The target was a four helix bundle protein from the Patescibacteria group.

Target sequence: MENLHIYKNSIELVKEIYKLTYEPARLKNDYSLVDQLRRASVSIPANIAEGYFRTKKQFMNHLKISSGSANEVIALLIIVQEVYKIDVSKTKSSYNVLRNQILALSNKLKK

Starting minibinder sequence: DLKLRFHLLASRVVQAMEDLEADPTPETRRALRRERRRLRRFYRRHFAGRPRSAPATRALEGLDEAAEELEASV

Computed backbone of the complex, before any changes:
């Protein structure tokens, strides 16, 4: 159940984003940035799940959206680090791994 | 956020499916049935018959299909 493993992992990373955006006092009051980051993180598992048992082509399209949302999370995490000096390196690395897993799954579907 | 809560519950279903696949027992079967029922109940309360519920409907239908296939195969 390789694609379900990716789905589970994407949910664990959403939990990390919610924790990251709740606990630091400096970040939690930047409502626009927090909302953008949270919505992008949730978009990843939502698109994986929405496409999971559809046609191969439809699933590939949802995986493309998911990988784009992973790129958005990474970009927003860089902003969090640059503006608020919060160490996001572990979370950013985890999203890079997730994005690569999504892309690998998409490539398998081409066959 | 209802979308997030739906996926948190769906993630519990996925975990229960992995547990059943790894160790098919009456206990792992019951855990999967429990989590599936919990997700279905949440879906009915918050998504069924409402505008823009199609993504959640598709996700639930797909997950239910995978779970049924797994239960039949173990």
């Amino acid at each position: 159940m390789e694609n379900l493993h990716i789905y589970k992992n994407s949910i664990e990373l959403v939990k990390e984003i919610y924790k990251l955006t709740y606990e630091p006092a400096r970040l939690k009051n930047d409502y626009s940035l927090v909302d953008q980051l949270r919505r992008a993180s949730v978009s990843i598992p939502a698109n994986i799940a929405e496409g999971y048992f559809r046609t191969k082509k439809q699933f590939m399209n949802h995986l493309k959206i998911s990988s784009g949302s992973a790129n958005e999370v990474i970009a927003l995490l860089i902003i969090v680090q640059e503006v608020y000096k919060i160490d996001v390196s572990k979370t950013k690395s985890s999203y890079n791994v997730l994005r690569n897993q999504i892309l690998a799954l998409s490539n398998k579907l081409k066959k | 956020d209802l979308k997030l809560r739906f996926h948190l519950l769906a993630s519990r279903v996925v975990q229960a499916m992995e547990d059943l696949e790894a160790d098919p027992t009456p206990e792992t079967r019951r855990a999967l049935r429990r989590e599936r029922r919990r997700l279905r109940r949440f879906y009915r309360r918050h998504f069924a018959g409402r505008p823009r519920s199609a993504p959640a409907t598709r996700a639930l239908e797909g997950l239910d299909e995978a779970a049924e296939e797994l239960e039949a195969s173990v």

Every structure described here, and every gain, loss or tie in binding, was estimated by computation rather than measured.

Given the mutations histidine 7 to tyrosine and alanine 10 to phenylalanine, both in its first helix, the binder was predicted to bind the target far better. Binder His7 had hydrogen bonded to target Tyr7 and rested against Ala46. The new tyrosine made a backbone hydrogen bond with target Tyr7 and lay against that residue, Ala46 and Ala49, while binder Phe10 reached past target Tyr7 to Ala49. Small alanines leave room on a helix surface, and the larger rings probably filled it, though neither mutation could be credited alone. This candidate became the running best.

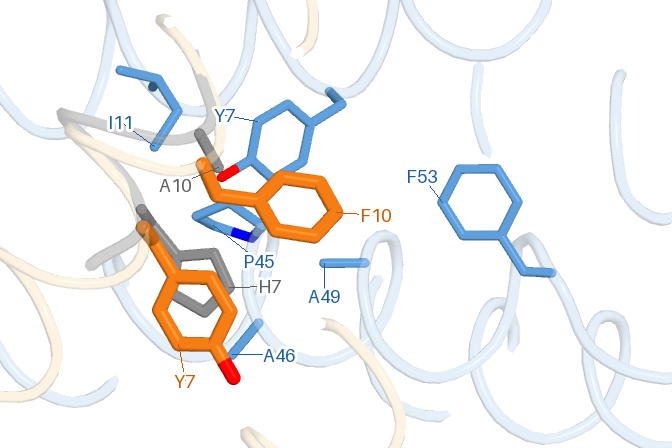
Histidine 7 to tyrosine and alanine 10 to phenylalanine, with old side chains in gray, new ones in orange, and target residues including Tyr7, Ala46 and Ala49 in blue. Throughout, dashed lines are the polar contacts of just the one model drawn; the description keeps to bonds found in a majority of the models.

With binder tyrosine 7 changed to asparagine, the predicted affinity sank far below that of the running best. Asparagine added a hydrogen bond to target Tyr7 but no longer reached target Ala49. Covering this nonpolar patch apparently mattered more than an extra polar bond, and the tyrosine stayed.

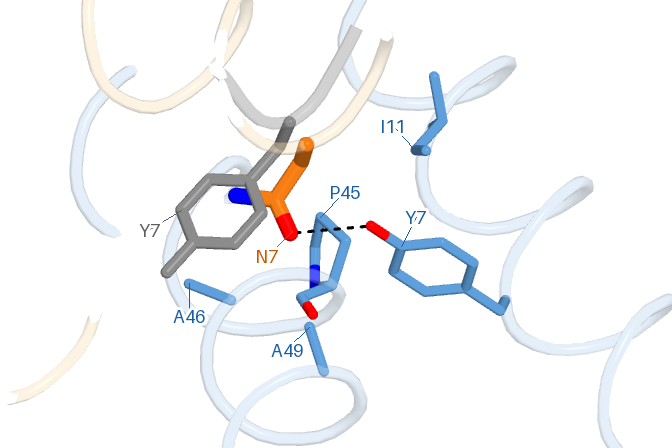
Tyrosine 7 to asparagine, beside target Tyr7, Ala46 and Ala49.

Carrying glutamine 15 to aspartate in the binder's first helix and alanine 59 to leucine in its third, the modelled complex appeared much less stable than the running best. Asp15 replaced a hydrogen bond to target Lys8 with a salt bridge, and Leu59 touched target Glu50 as well as Ala49. However, binder Tyr7 lost target Ala49, suggesting that the leucine may have crowded it. Neither mutation was kept.

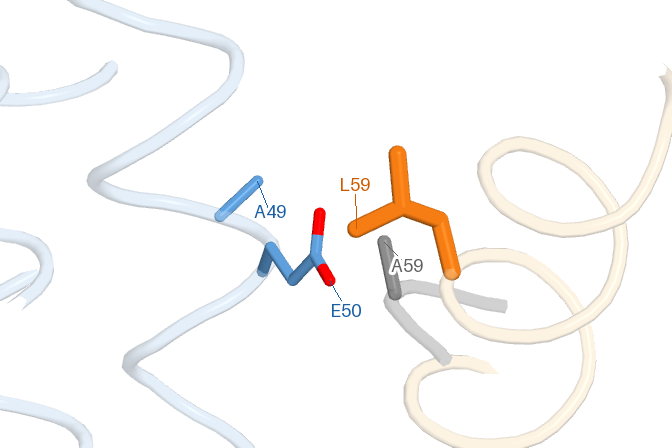
Alanine 59 to leucine, beside target Ala49 and Glu50.

Once valine 14 to glutamate and leucine 63 to isoleucine were made, the binder was expected to grip the target more loosely than the running best did. Position 14 still met target Leu4, and position 63, in the third helix, still met target Phe53, but binder Lys3 lost target Val42. Placing a charge against a leucine was one plausible cost of this discarded pair.

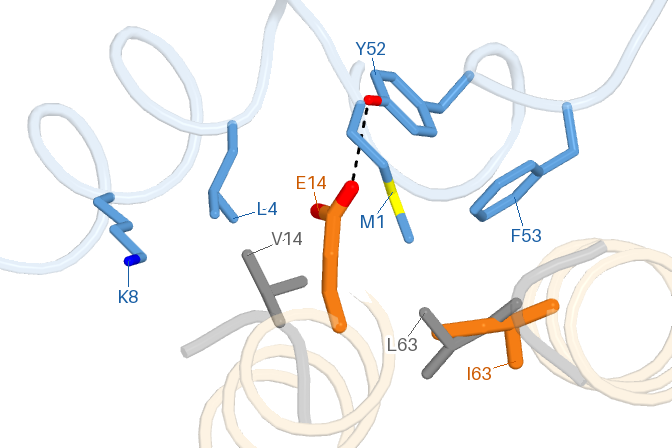
Valine 14 to glutamate and leucine 63 to isoleucine, near target Leu4, Tyr52 and Phe53.

The candidate with leucine 4 to glutamine and phenylalanine 10 to leucine showed greatly reduced predicted binding. In the running best, binder Leu4 sat among target Val14, Tyr18 and Val42, while Phe10 covered target Tyr7 and Ala49. The candidate could not be placed reliably on the target, so its contacts were unknown. Making one hydrophobic anchor polar while shrinking another may have removed too much support.

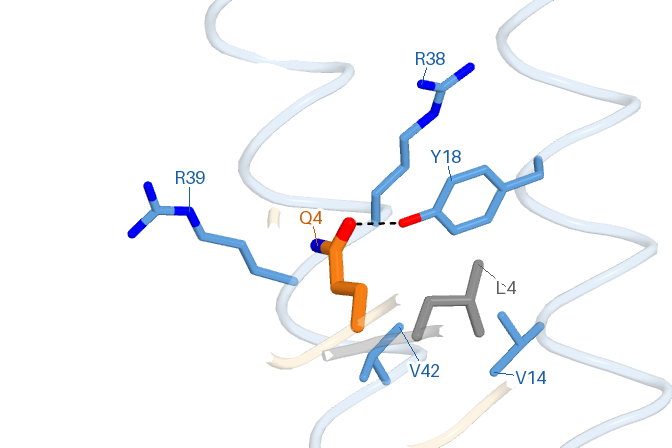
Leucine 4 to glutamine, near target Val14, Tyr18 and Val42.

Given glycine 62 to methionine in its third helix, the binder was predicted to bind far worse than the running best. The glycine had only grazed target Phe53, and no dependable arrangement emerged for the methionine version. Glycine lets helices approach closely, so there may have been no room for a long side chain.

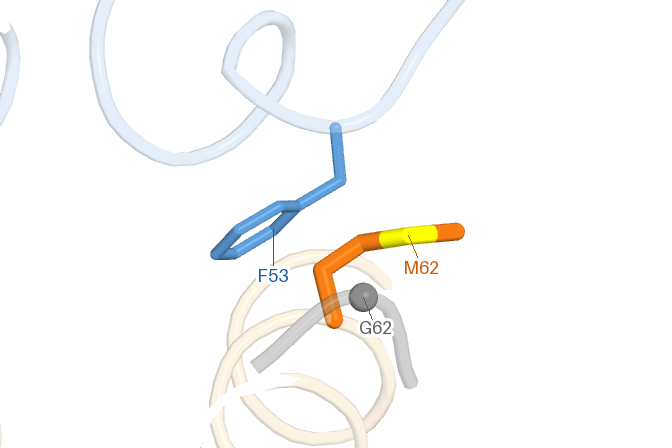
Glycine 62 to methionine, beside target Phe53.

With serine 11 to tyrosine and glutamine 15 to tryptophan, the computed affinity fell far below that of the running best. Binder Tyr11 lay against target Tyr7 and Lys8, which the serine had merely brushed, but Trp15 found no lasting partner. Target Lys8 lost both its hydrogen bond from binder Gln15 and its salt bridge with binder Glu18. The bulky rings seemed a poor exchange for those polar interactions.

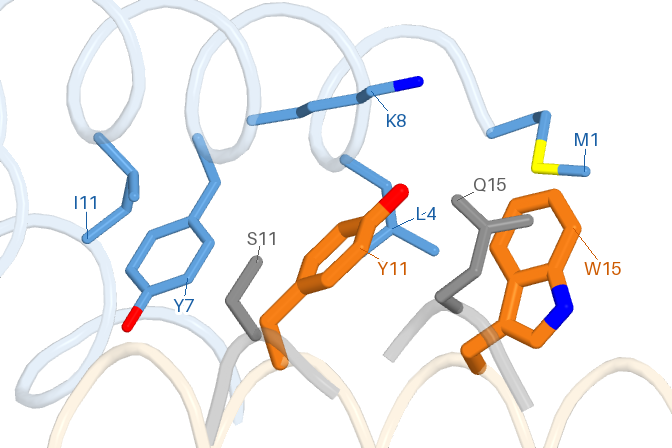
Serine 11 to tyrosine and glutamine 15 to tryptophan, near target Tyr7 and Lys8.

Carrying leucine 8 to isoleucine in the binder's first helix, the modelled complex appeared about as stable as the running best. Both isomers made only glancing contact with target Ile11 and Lys15, so moving the branch point probably changed little at the interface. Leucine was retained.

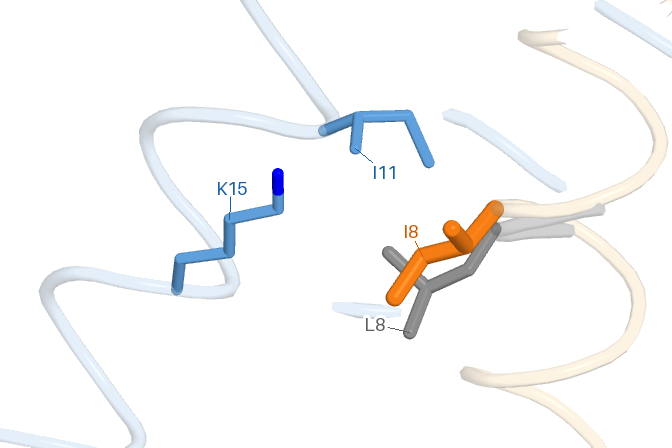
Leucine 8 to isoleucine, beside target Ile11 and Lys15.

Once phenylalanine 10 to tyrosine was made, the binder was expected to hold the target about as tightly as the running best did. Either ring rested on target Tyr7 and Ala49. The added hydroxyl brought no evident benefit in this setting, and phenylalanine stayed.

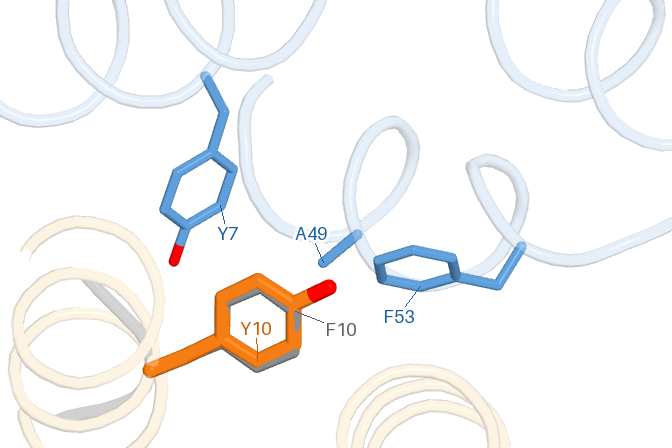
Phenylalanine 10 to tyrosine, near target Tyr7, Ala49 and Phe53.

The candidate with aspartate 1 to threonine and glutamate 18 to glutamine showed reduced predicted binding. At the binder's amino terminus, Thr1 gave up the aspartate's hydrogen bond to target Tyr18. Along the first helix, Gln18 touched target Met1 and Leu4 but, being neutral, could not keep the salt bridge to target Lys8. Either loss might have accounted for the decline, and both acidic residues were retained.

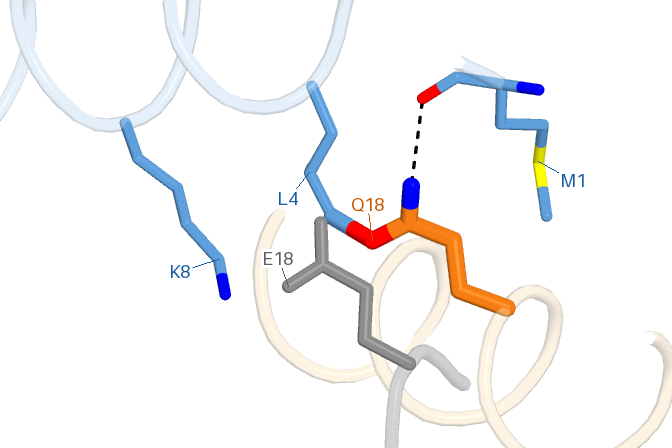
Glutamate 18 to glutamine, near target Met1, Leu4 and Lys8.

Given glutamate 18 to tyrosine and alanine 66 to tryptophan, the binder was predicted to bind far worse, and its position on the target became uncertain. Binder Glu18 had paired with target Lys8, while Ala66, in the third helix, had sat against target Phe53. Loss of the charge, crowding by the tryptophan, or both could have been responsible.

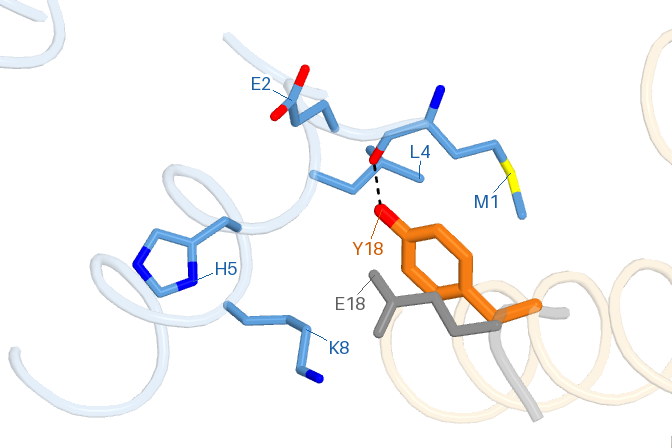
Glutamate 18 to tyrosine, near target Met1, Leu4, His5 and Lys8.

With leucine 4 to tyrosine and glutamine 15 to methionine, the predicted affinity dropped below that of the running best. Binder Tyr4 kept target Val14 and Tyr18 but lost Val42, and Met15 lacked the glutamine's hydrogen bond to target Lys8. A new hydrogen bond from binder Glu21 to the backbone of target Met1 apparently did not compensate.

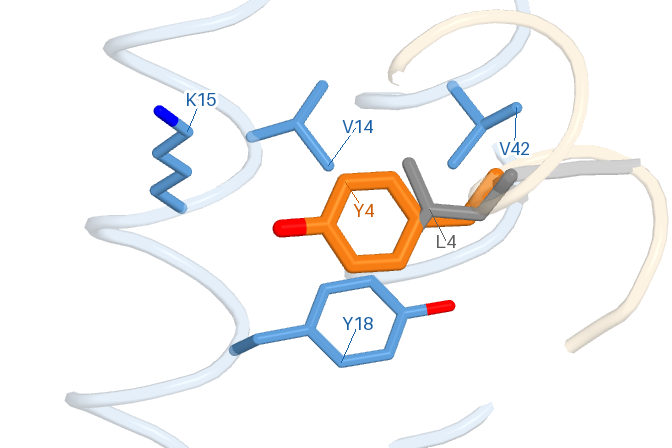
Leucine 4 to tyrosine, near target Val14, Tyr18 and Val42.

Carrying alanine 66 to aspartate, the modelled complex appeared less stable than the running best. Both side chains touched target Phe53, but a carboxylate is costly to shield from water, and an aromatic ring probably offered it little in return. Binder Arg58 also lost its close packing with target Glu50. Alanine stayed.

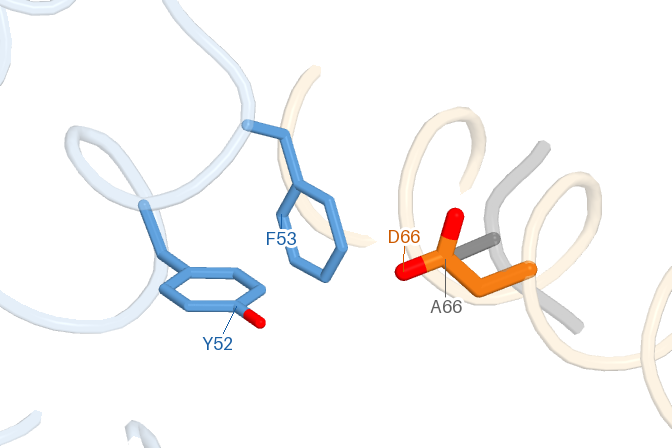
Alanine 66 to aspartate, beside target Tyr52 and Phe53.

Once tyrosine 7 to methionine was made, the binder was expected to grip the target more tightly than the running best did. Methionine preserved the backbone hydrogen bond with target Tyr7 and the contact with Ala46, while trading packing against target Tyr7 and Ala49 for Ile11 and Pro45. Binder Phe10 and Val14 both gained target Tyr52, although binder Leu4 lost target Tyr18 and contacts with target Met1 fell away. The flexible nonpolar chain may have let the helix settle differently. This candidate became the running best.

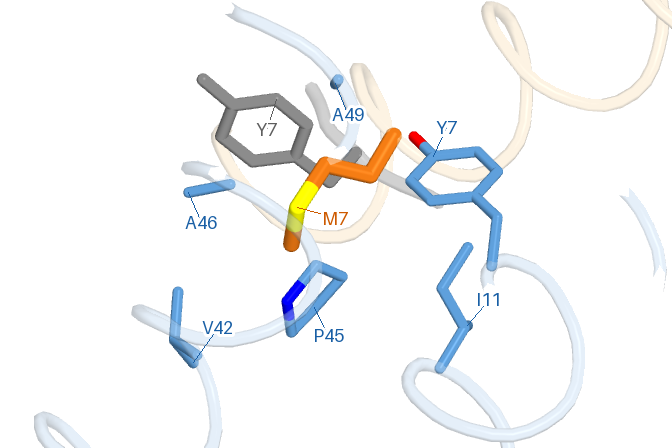
Tyrosine 7 to methionine, among target Tyr7, Ile11, Pro45 and Ala46.

On this new background, the phenylalanine 10 to tyrosine candidate showed sharply reduced predicted binding and yielded no trustworthy bound structure. Binder Phe10 was by now surrounded by target Tyr7, Ala49, Tyr52 and Phe53. The same mutation had been neutral earlier, so the more enclosed site perhaps left a hydroxyl neither room nor a partner.

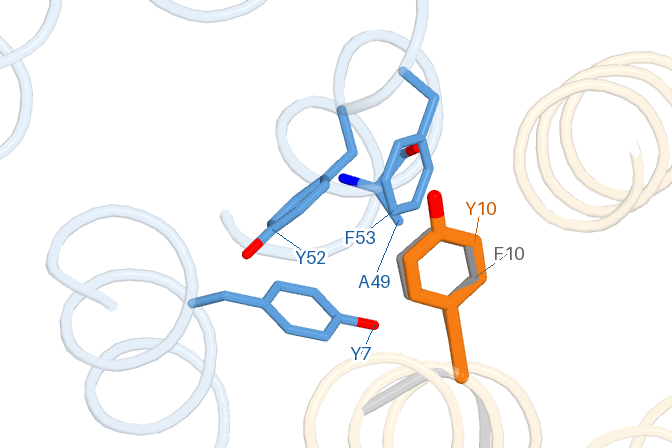
Phenylalanine 10 to tyrosine, laid onto the earlier design's pose, with target Tyr7, Ala49, Tyr52 and Phe53.

Given leucine 8 to isoleucine and serine 11 to alanine, the binder was predicted to bind better than the running best. The contacts explained little: Ile8 touched target Ile11 more lightly than leucine had, Ala11 met target Tyr7 as serine had, and binder Glu18 regained target Met1. Alanine favors helices more than serine does, which may have helped, but neither mutation was tried alone on this background. Both were carried into the new running best.

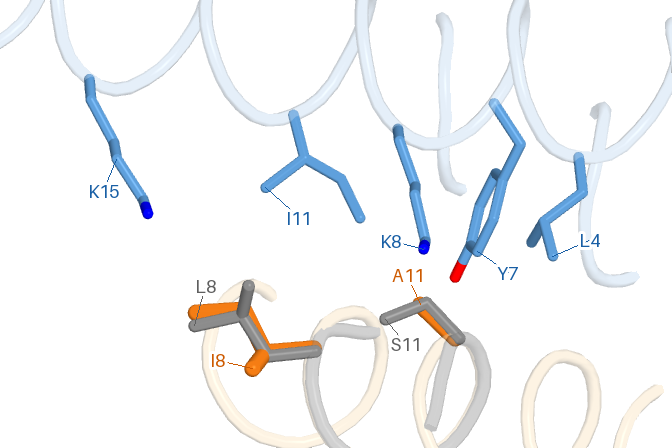
Leucine 8 to isoleucine and serine 11 to alanine, near target Tyr7, Ile11 and Lys15.

With methionine 7 changed back to tyrosine, the predicted affinity stayed roughly level with the running best. The ring again lay against target Tyr7, Ala46 and Ala49, giving up Ile11 and Pro45. Methionine was retained, but its earlier advantage seemed to depend on the neighboring binder residues.

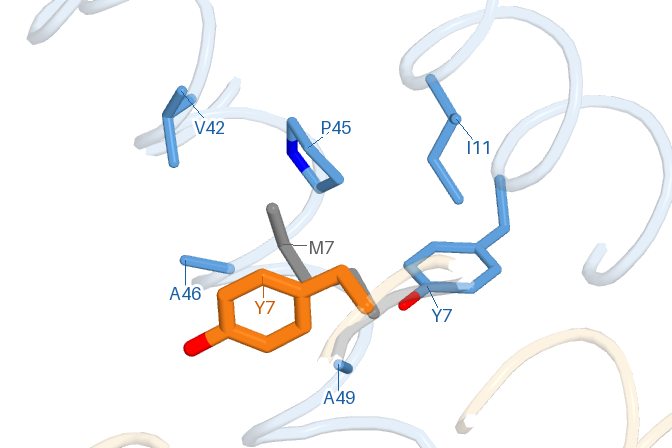
Methionine 7 to tyrosine, among target Tyr7, Ile11, Pro45, Ala46 and Ala49.

Carrying glutamine 15 to leucine and methionine 17 to leucine, the modelled complex appeared far less stable than the running best and had no well-defined arrangement. Binder Gln15 had touched target Leu4 and hydrogen bonded to Lys8, while binder Met17 had reached target Phe53. A leucine side chain could not supply that bond and may have lacked methionine's reach. Neither mutation was kept.

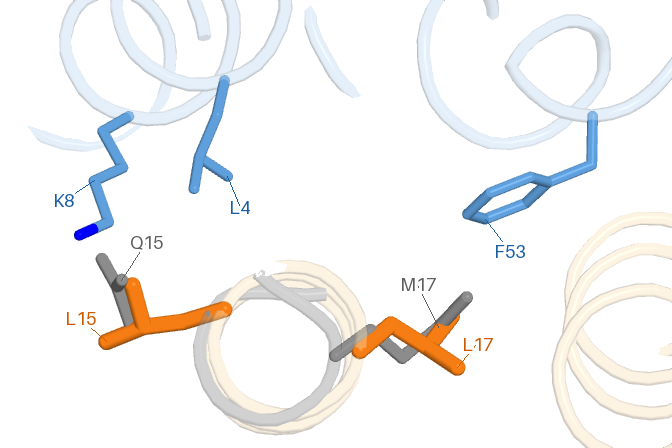
Glutamine 15 to leucine and methionine 17 to leucine, near target Leu4, Lys8 and Phe53.

The best design overall combined histidine 7 to methionine, leucine 8 to isoleucine, alanine 10 to phenylalanine and serine 11 to alanine. Its interface was modelled with confidence, and it was predicted to bind far better than the starting design.

Final sequence: DLKLRFMILFARVVQAMEDLEADPTPETRRALRRERRRLRRFYRRHFAGRPRSAPATRALEGLDEAAEELEASV

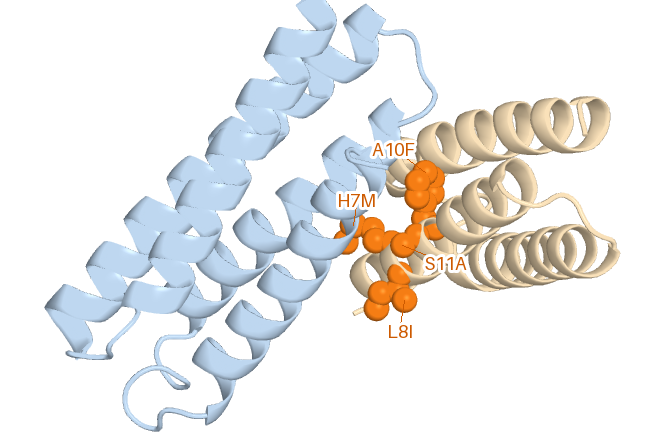
The whole final complex, with the target in pale blue, the binder in pale orange, and side chains that differ from the start as orange spheres.

Taken together, the predictions favored a nonpolar core on the binder's first helix. Position 7 was best served by methionine or tyrosine covering the patch around target Ala46, and position 10 by phenylalanine among target Tyr7, Ala49, Tyr52 and Phe53. Binder Leu4, Val14 and Met17 extended that surface, alongside the pairing of Ile8 with a small Ala11. At the edges, the predictions favored polar partners: binder Asp1 for target Tyr18, Gln15 for target Lys8, and Glu18, which ended up bonded to the backbone of target Met1. On the third helix, they favored keeping positions 59, 62 and 66 small, with Leu63 against target Phe53 and Arg58 paired with target Glu50.

The predictions argued against asparagine at binder position 7, a hydroxyl on an enclosed ring at 10, a long side chain at 62 and a negative charge at 66. Less certainly, because those mutations came in pairs, they also disfavored making positions 4 or 14 polar and removing the polar partners of target Lys8.